User: The target is a DsrE family protein from Thiomicrospira.

Target sequence: MSRFIKMVVYLSLMLAGSALASPSLHPQVANWIETNQAPAGVVLELLSREANFVENRTSYIQHQVTALKQAFAELDVVIISHGRELEAFSKSFSRQPYQQAFEQMHQQGVTVHVCEVVAGRVNKTIDDFPSFIDVAPSGTAQLNDYKKLGYSVIRVP

Starting minibinder: MEREVDLAEYRAFNAALRPIFRRARRSGSGEEAAEGLRAYFEEHDPAFLEEVGEDLFERLEGERLTRRNRWRFVLRSKLAFFEWLRRR

This is the structural model for those sequences.
């Protein structure tokens, strides 16, 4: 077997990996991993008026969750969506690949919550969201309760 | 010296909560959730169960769990045990 063929295969794999840009870690996530010191839990906060915000941030969010769970297997991670972006979690977008990513994170123990008040402002009710989505009456009140537990809040940029 | 919570015990509880409430979510049963929580604390912290947990789980036992309210019982359980660990 030629050494040249093996080298070409390795280079191709490296080039394929380099062609897929990985999202960066949030600075606080990087710091917790580097120092091996995590908070009591982490809230990933979604709060945006951009129509495609969730779709455009899914890879970023998934990268944070994967990195946190790899470094701290038992760390509780919670996603709270309380801006207009929460529409992206509705059943009308159930075929979108990003929704599957959130369902996969949910299967790994990440809970996903949407704010009922804000959902109402975009004409959505609890029945408009998949069953794995929890609905909180007030996303702000929910966020404050997690802060009382010592959770650190990362607002997804 | 300031008492700090040992997050290892707290995190172990958070991990155990997941399957308990996943099953209860599907049935809508507060009774099933309460049974799971009692079983967990009977094994891992029976003093918590006796002094704090039983009153909480008795209230949970009487509830139908919905997508709107189950996060609240999850948080109440987390807060109760976190405060217990902080005081201990």

Every structure and every effect on binding described here comes from computation, not from measurement.

What happens on changing the binder's arginine 25 to tyrosine? The arginine hydrogen-bonds to the target's His106 and forms a salt bridge with Asp134.

Model: The edit is predicted to be advantageous, and this variant becomes the current lead. Tyr25 makes no lasting contact, so any benefit is probably indirect. Binder Trp71 shifts from the target's Ala136 and Pro137 toward Thr111 and Asp134, and binder Tyr10 reaches Leu149.

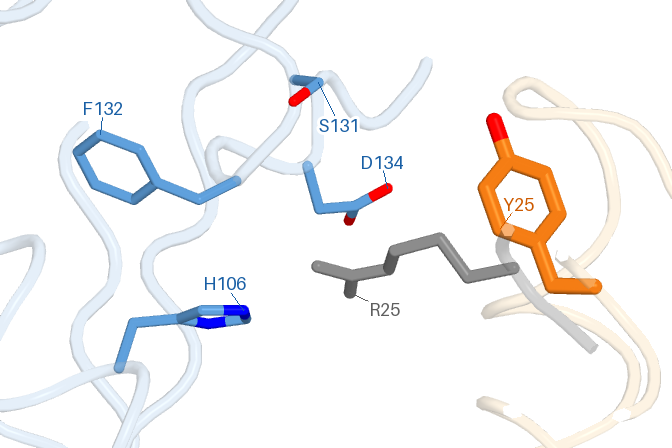
Arginine 25 to tyrosine near His106 and Asp134, with the old side chain gray, the new one orange and target residues blue. Each close-up shows one of several predicted models, with close polar atoms joined by dashes; some don't hold up in repeat predictions, and the text doesn't count them.

User: Binder Leu75 rests against the target's Asp145 and Tyr146. What about leucine 75 to valine?

Model: That is predicted to be severely damaging. Valine keeps Asp145 but loses Tyr146, probably because it is too short to reach the ring. Its branching near the backbone also suits a helix less well.

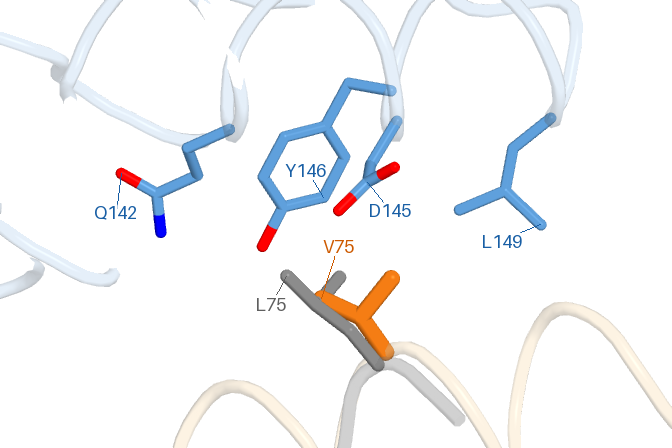
Leucine 75 to valine, with target Asp145, Tyr146 and Leu149.

User: And lysine 78 to valine? This binder lysine forms a salt bridge with the target's Asp76 and leans on Leu149.

Model: Heavy damage is predicted. No reliable binding arrangement emerges, so the new contacts are unknown. Valine presumably lacks both the charge to pair with Asp76 and the length to lie along Leu149.

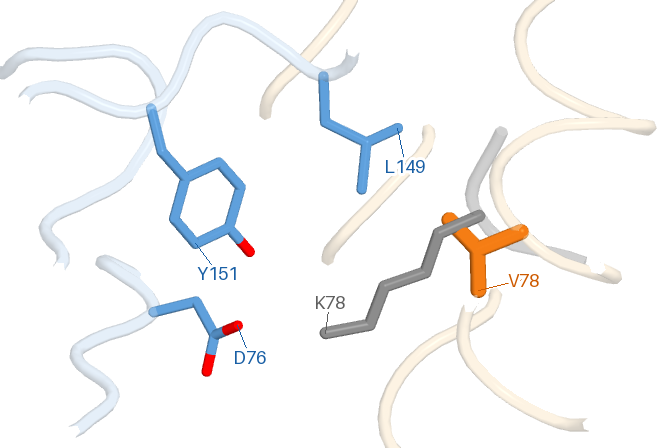
Lysine 78 to valine, with target Asp76, Leu149 and Tyr151.

User: How does leucine 75 to methionine fare, at the binder position touching the target's Asp145 and Tyr146?

Model: It is predicted to be advantageous, and Met75 joins Tyr25 in the current lead. Methionine keeps both contacts and adds Leu149. Given the valine result, a long, flexible, nonpolar side chain seems to fit this patch.

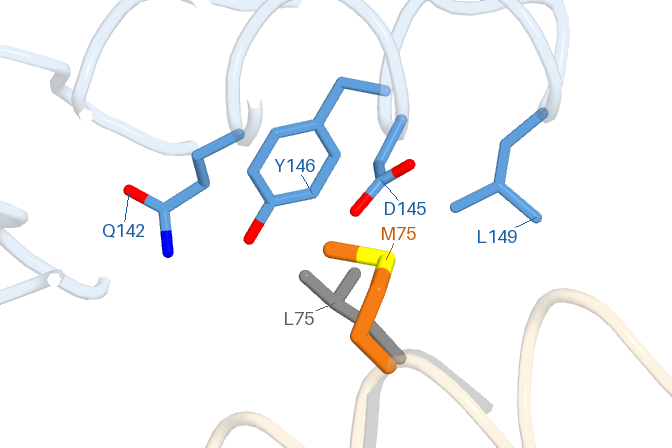
Leucine 75 to methionine, with target Asp145, Tyr146 and Leu149.

User: What about leucine 7 to arginine with leucine 79 to isoleucine? Binder Leu7 touches the target's Ala40, and Leu79 touches Asp145 and Leu149.

Model: Together they are predicted to be damaging. Arg7 only grazes the target's Ala38, Pro39 and Ala40, while Ile79 retains both partners. Lost nonpolar packing at position 7 is a plausible cause, but neither edit is tested alone.

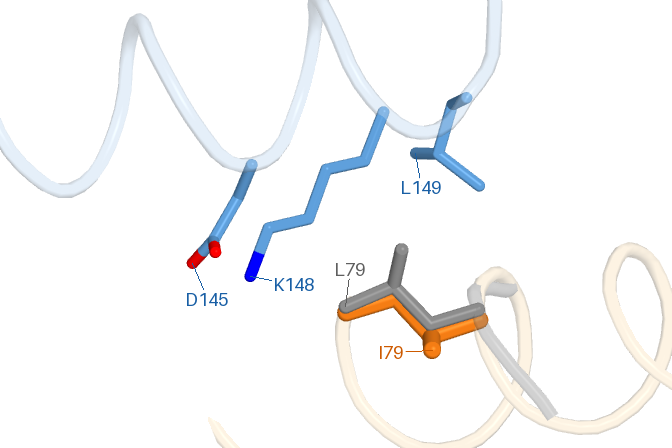
Leucine 79 to isoleucine, with target Asp145, Lys148 and Leu149.

User: Binder Phe82 lies against the target's Leu149. What does phenylalanine 82 to tyrosine do?

Model: It is predicted to be tolerated, leaving the current lead in place. The ring stays on Leu149, and the hydroxyl adds a hydrogen bond to that residue's backbone. The packing both rings share may be what matters.

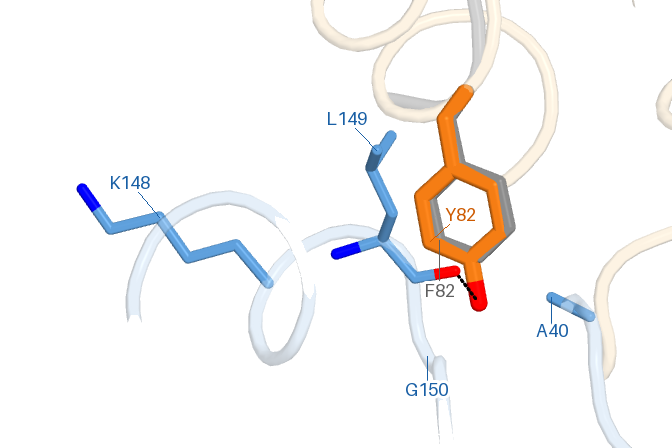
Phenylalanine 82 to tyrosine, with target Lys148, Leu149 and Gly150.

User: And arginine 11 to tryptophan? This binder arginine hydrogen-bonds to the backbone of target Pro39 and touches Glu74.

Model: The prediction is neutral, so Arg11 stays. Tryptophan covers the target's Ala38, Glu74 and Leu75 and hydrogen-bonds to the Ala40 backbone. Another large hydrogen-bond donor can apparently serve here without a charge.

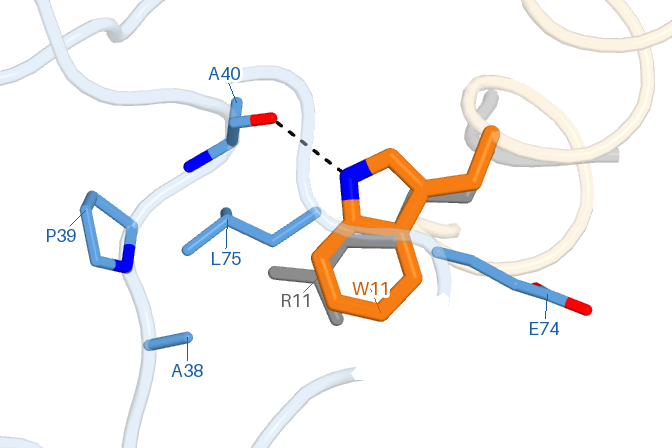
Arginine 11 to tryptophan, with target Ala38, Ala40, Glu74 and Leu75.

User: What of glutamate 2 to arginine with leucine 79 to phenylalanine? Binder Glu2 has no stable contact, and Leu79 sits on the target's Asp145 and Leu149.

Model: This pair is predicted to be advantageous, and both edits enter the current lead. Arg2 also stays off the target, while Phe79 keeps both contacts and adds Lys148. Binder Asn14 replaces Tyr10 as the hydrogen-bond partner of target Tyr151. The broad ring may cover the target helix better, though its contribution cannot be separated from that of Arg2.

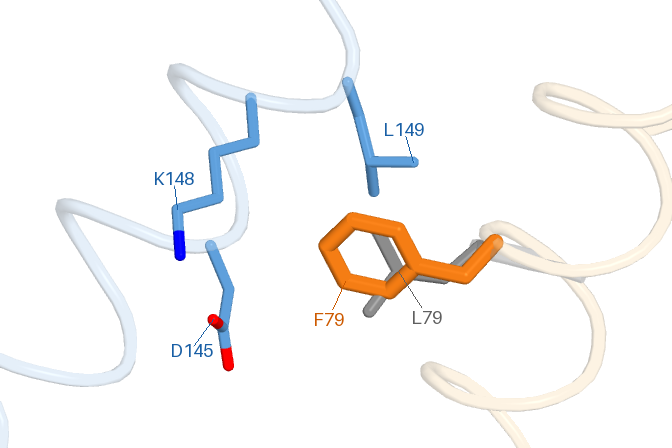
Leucine 79 to phenylalanine, with target Asp145, Lys148 and Leu149.

User: How about valine 52 to threonine with phenylalanine 82 to tyrosine? Binder Val52 has no regular partner on the target, and Phe82 meets Leu149.

Model: The combination is predicted to be tolerated but is not kept. Thr52 gains no partner and Tyr82 still meets Leu149, which likely explains the lack of change.

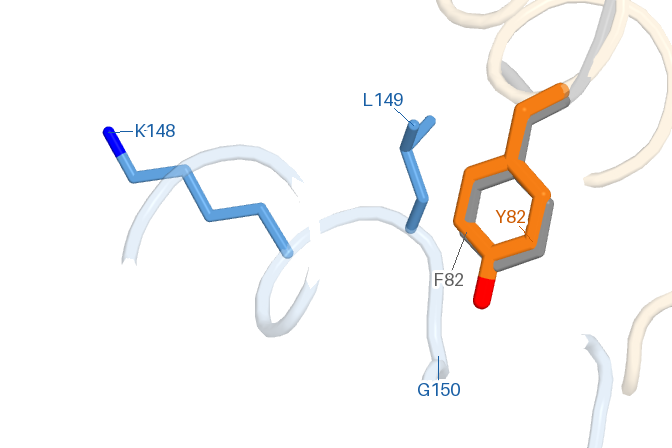
Phenylalanine 82 to tyrosine, beside target Lys148, Leu149 and Gly150.

User: And alanine 8 to valine with arginine 11 to lysine? Binder Ala8 brushes the target's Glu74. Arg11 hydrogen-bonds to the Ala38 and Pro39 backbone and touches Ala40, Glu74 and Leu75.

Model: The predicted effect is damaging. Val8 makes no lasting contact, and Lys11 keeps the hydrogen bonds but loses target Leu75. Lysine may cover less surface than arginine or tryptophan, but valine could also be responsible.

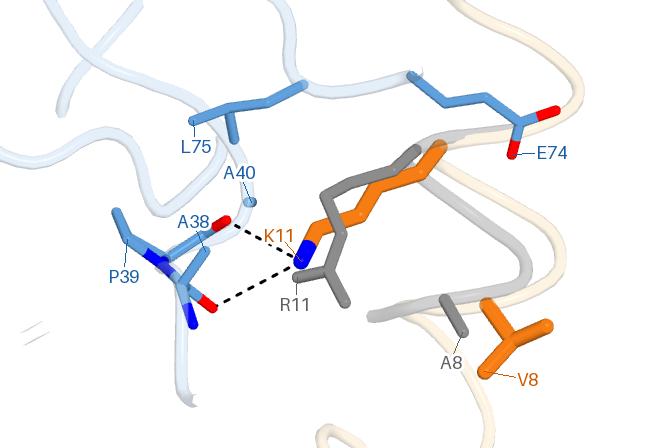
Arginine 11 to lysine and alanine 8 to valine, with target Ala38, Pro39, Glu74 and Leu75.

User: Binder Tyr10 presses on the target's Ala40. What follows from tyrosine 10 to proline?

Model: It is predicted to be very damaging. Pro10 loses that contact, and neighboring Arg11 lets go of the target's Pro39, Glu74 and Leu75. Proline lacks the backbone hydrogen a helix needs, so it probably distorts the first helix as well as removing the ring.

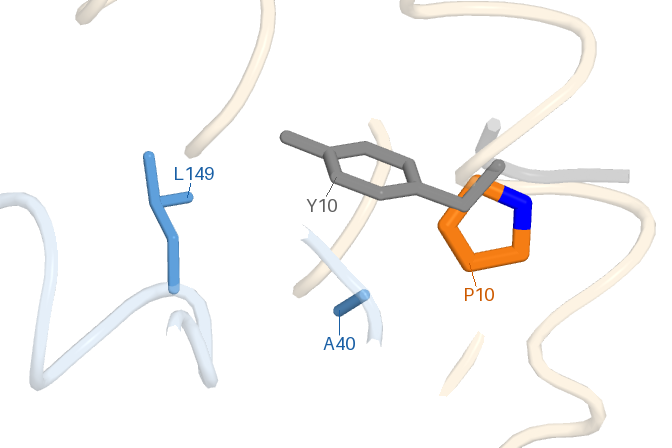
Tyrosine 10 to proline, with target Ala40 and Leu149.

User: What about phenylalanine 82 to tyrosine alone, now that the binder carries Phe79? The phenylalanine at 82 still touches target Leu149.

Model: Again it is predicted to be tolerated, and Phe82 stays. Tyrosine preserves the Leu149 packing, and its hydroxyl seems to add nothing. Binder Arg18 loses a salt bridge to target Asp76 with no evident cost.

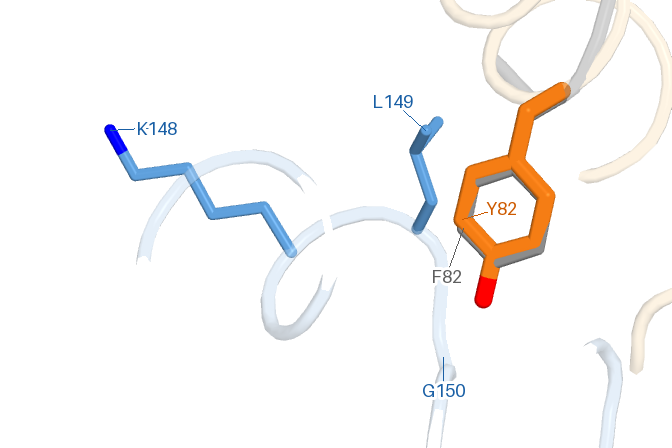
Phenylalanine 82 to tyrosine, near target Lys148, Leu149 and Gly150.

User: And arginine 70 to tyrosine with phenylalanine 82 to tyrosine? Binder Arg70 has no consistent contact, while Phe82 has the target's Leu149.

Model: Predicted binding is essentially unchanged, so neither is adopted. Tyr70 finds no partner and Tyr82 stays on Leu149. Binder Trp71 gains a hydrogen bond to target Tyr146, apparently without benefit.

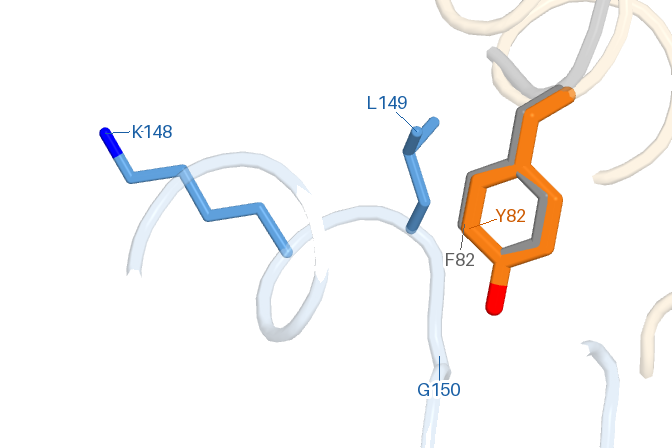
Phenylalanine 82 to tyrosine, shown with target Lys148, Leu149 and Gly150.

User: What about arginine 67 to asparagine with methionine 75 to threonine? Binder Arg67 hydrogen-bonds to the target backbone at Ile126, Phe129, Pro130 and Ile133 and lies against Ile126. Met75 now rests on Tyr146.

Model: This variant is predicted to be severely damaging. Asn67 touches only the target's Ser131, Thr75 just skims Gln142, and the binder shifts position. Both replacements look too short for the original contacts, though the blame cannot be divided.

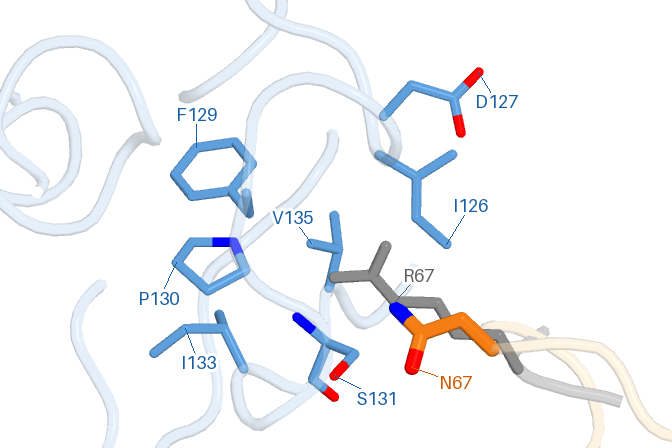
Arginine 67 to asparagine, with target Ile126, Phe129, Pro130, Ser131 and Ile133.

User: And asparagine 14 to glutamine with arginine 67 to glutamine? Binder Asn14 touches the target's Asp76 and hydrogen-bonds to Tyr151, while Arg67 holds the backbone between Ile126 and Ile133.

Model: These edits are predicted to be damaging. Gln14 keeps its partners and adds a hydrogen bond to the target's Ala40 backbone. Gln67 still bonds to Pro130 and Ile133, but no longer to Ile126 or Phe129. Arginine can donate to several carbonyls at once, so its loss is the likelier cause, though it is not tested alone.

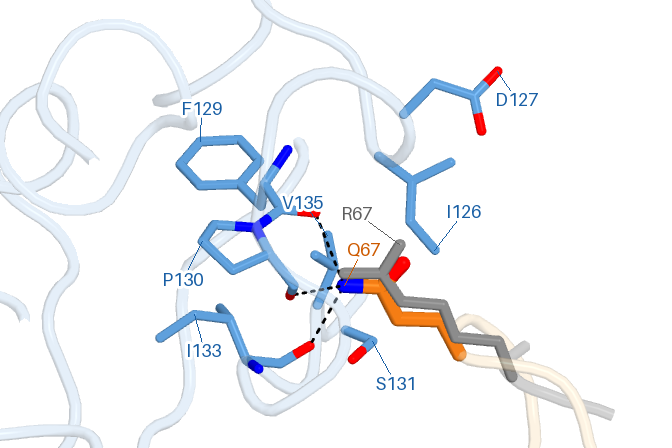
Arginine 67 to glutamine, with target Ile126, Phe129, Pro130 and Ile133.

User: Binder Arg22 hydrogen-bonds to the backbone of target His106. What does arginine 22 to glutamate do?

Model: The charge reversal is predicted to be tolerated, and the current lead stands. Glu22 hardly reaches His106, and binder Arg18 loses both its salt bridge to target Asp76 and its closeness to the like-charged Lys69. The Arg22 bond probably contributes little.

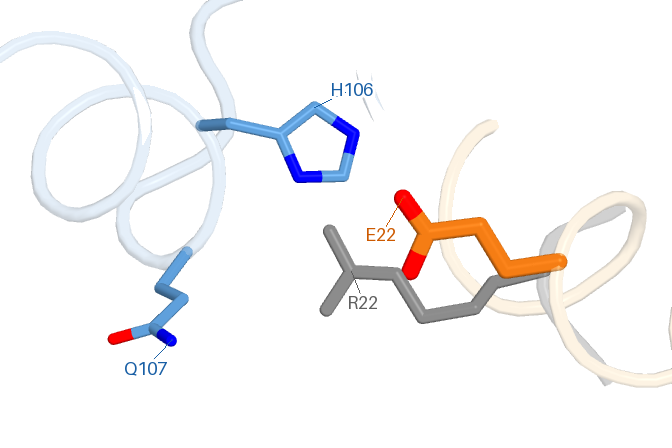
Arginine 22 to glutamate, with target His106 and Gln107.

User: And arginine 70 to tyrosine by itself, where the binder's arginine has no fixed partner?

Model: No appreciable change is predicted, so Arg70 stays. Tyr70 is likewise unengaged, suggesting that this position matters little. The hydrogen bond from binder Trp71 to target Tyr146 reappears, again with no clear gain.

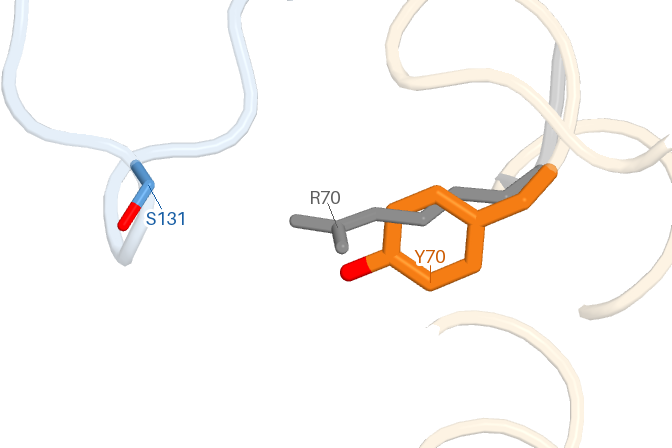
Arginine 70 to tyrosine, with target Ser131.

User: Which design is best overall?

Model: It is the current lead, which carries glutamate 2 to arginine, arginine 25 to tyrosine, leucine 75 to methionine and leucine 79 to phenylalanine. It is predicted to bind far better than the starting design, with a confidently modelled interface.

Its sequence: MRREVDLAEYRAFNAALRPIFRRAYRSGSGEEAAEGLRAYFEEHDPAFLEEVGEDLFERLEGERLTRRNRWRFVMRSKFAFFEWLRRR

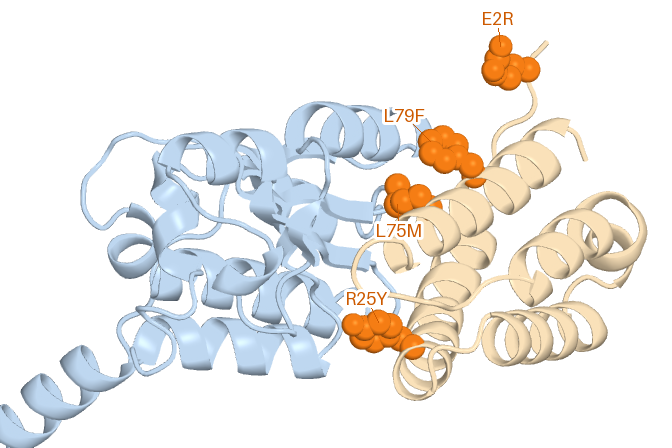
The final complex, with the target pale blue, the binder pale orange and side chains that differ from the start as orange spheres.

User: What does this target want from a binder?

Model: The predictions favor large nonpolar side chains along the target's helix from Asp145 to Leu149: methionine at binder position 75, phenylalanine at 79 (tested only alongside Arg2), and phenylalanine or tyrosine at 82. Nearby, binder Lys78 supplies a long, positive side chain for target Asp76. Binder Arg67 appears to anchor the backbone between target Ile126 and Ile133. Binder Arg68 pairs with target Glu116 and Trp71 covers Thr111, His113 and Asp134, though neither is varied.

On the binder's first helix, the predictions favor Leu7 and Tyr10 against target Ala40, and a large hydrogen-bond donor, arginine or tryptophan, at 11. Positions 22, 52 and 70 accept the replacements tried, and 25 does better with tyrosine despite losing its contacts.

The predictions argue against proline at 10, short branched residues at 75 or 78 and, less certainly, shorter side chains at 67. They also suggest that an extra hydrogen bond alone need not improve binding.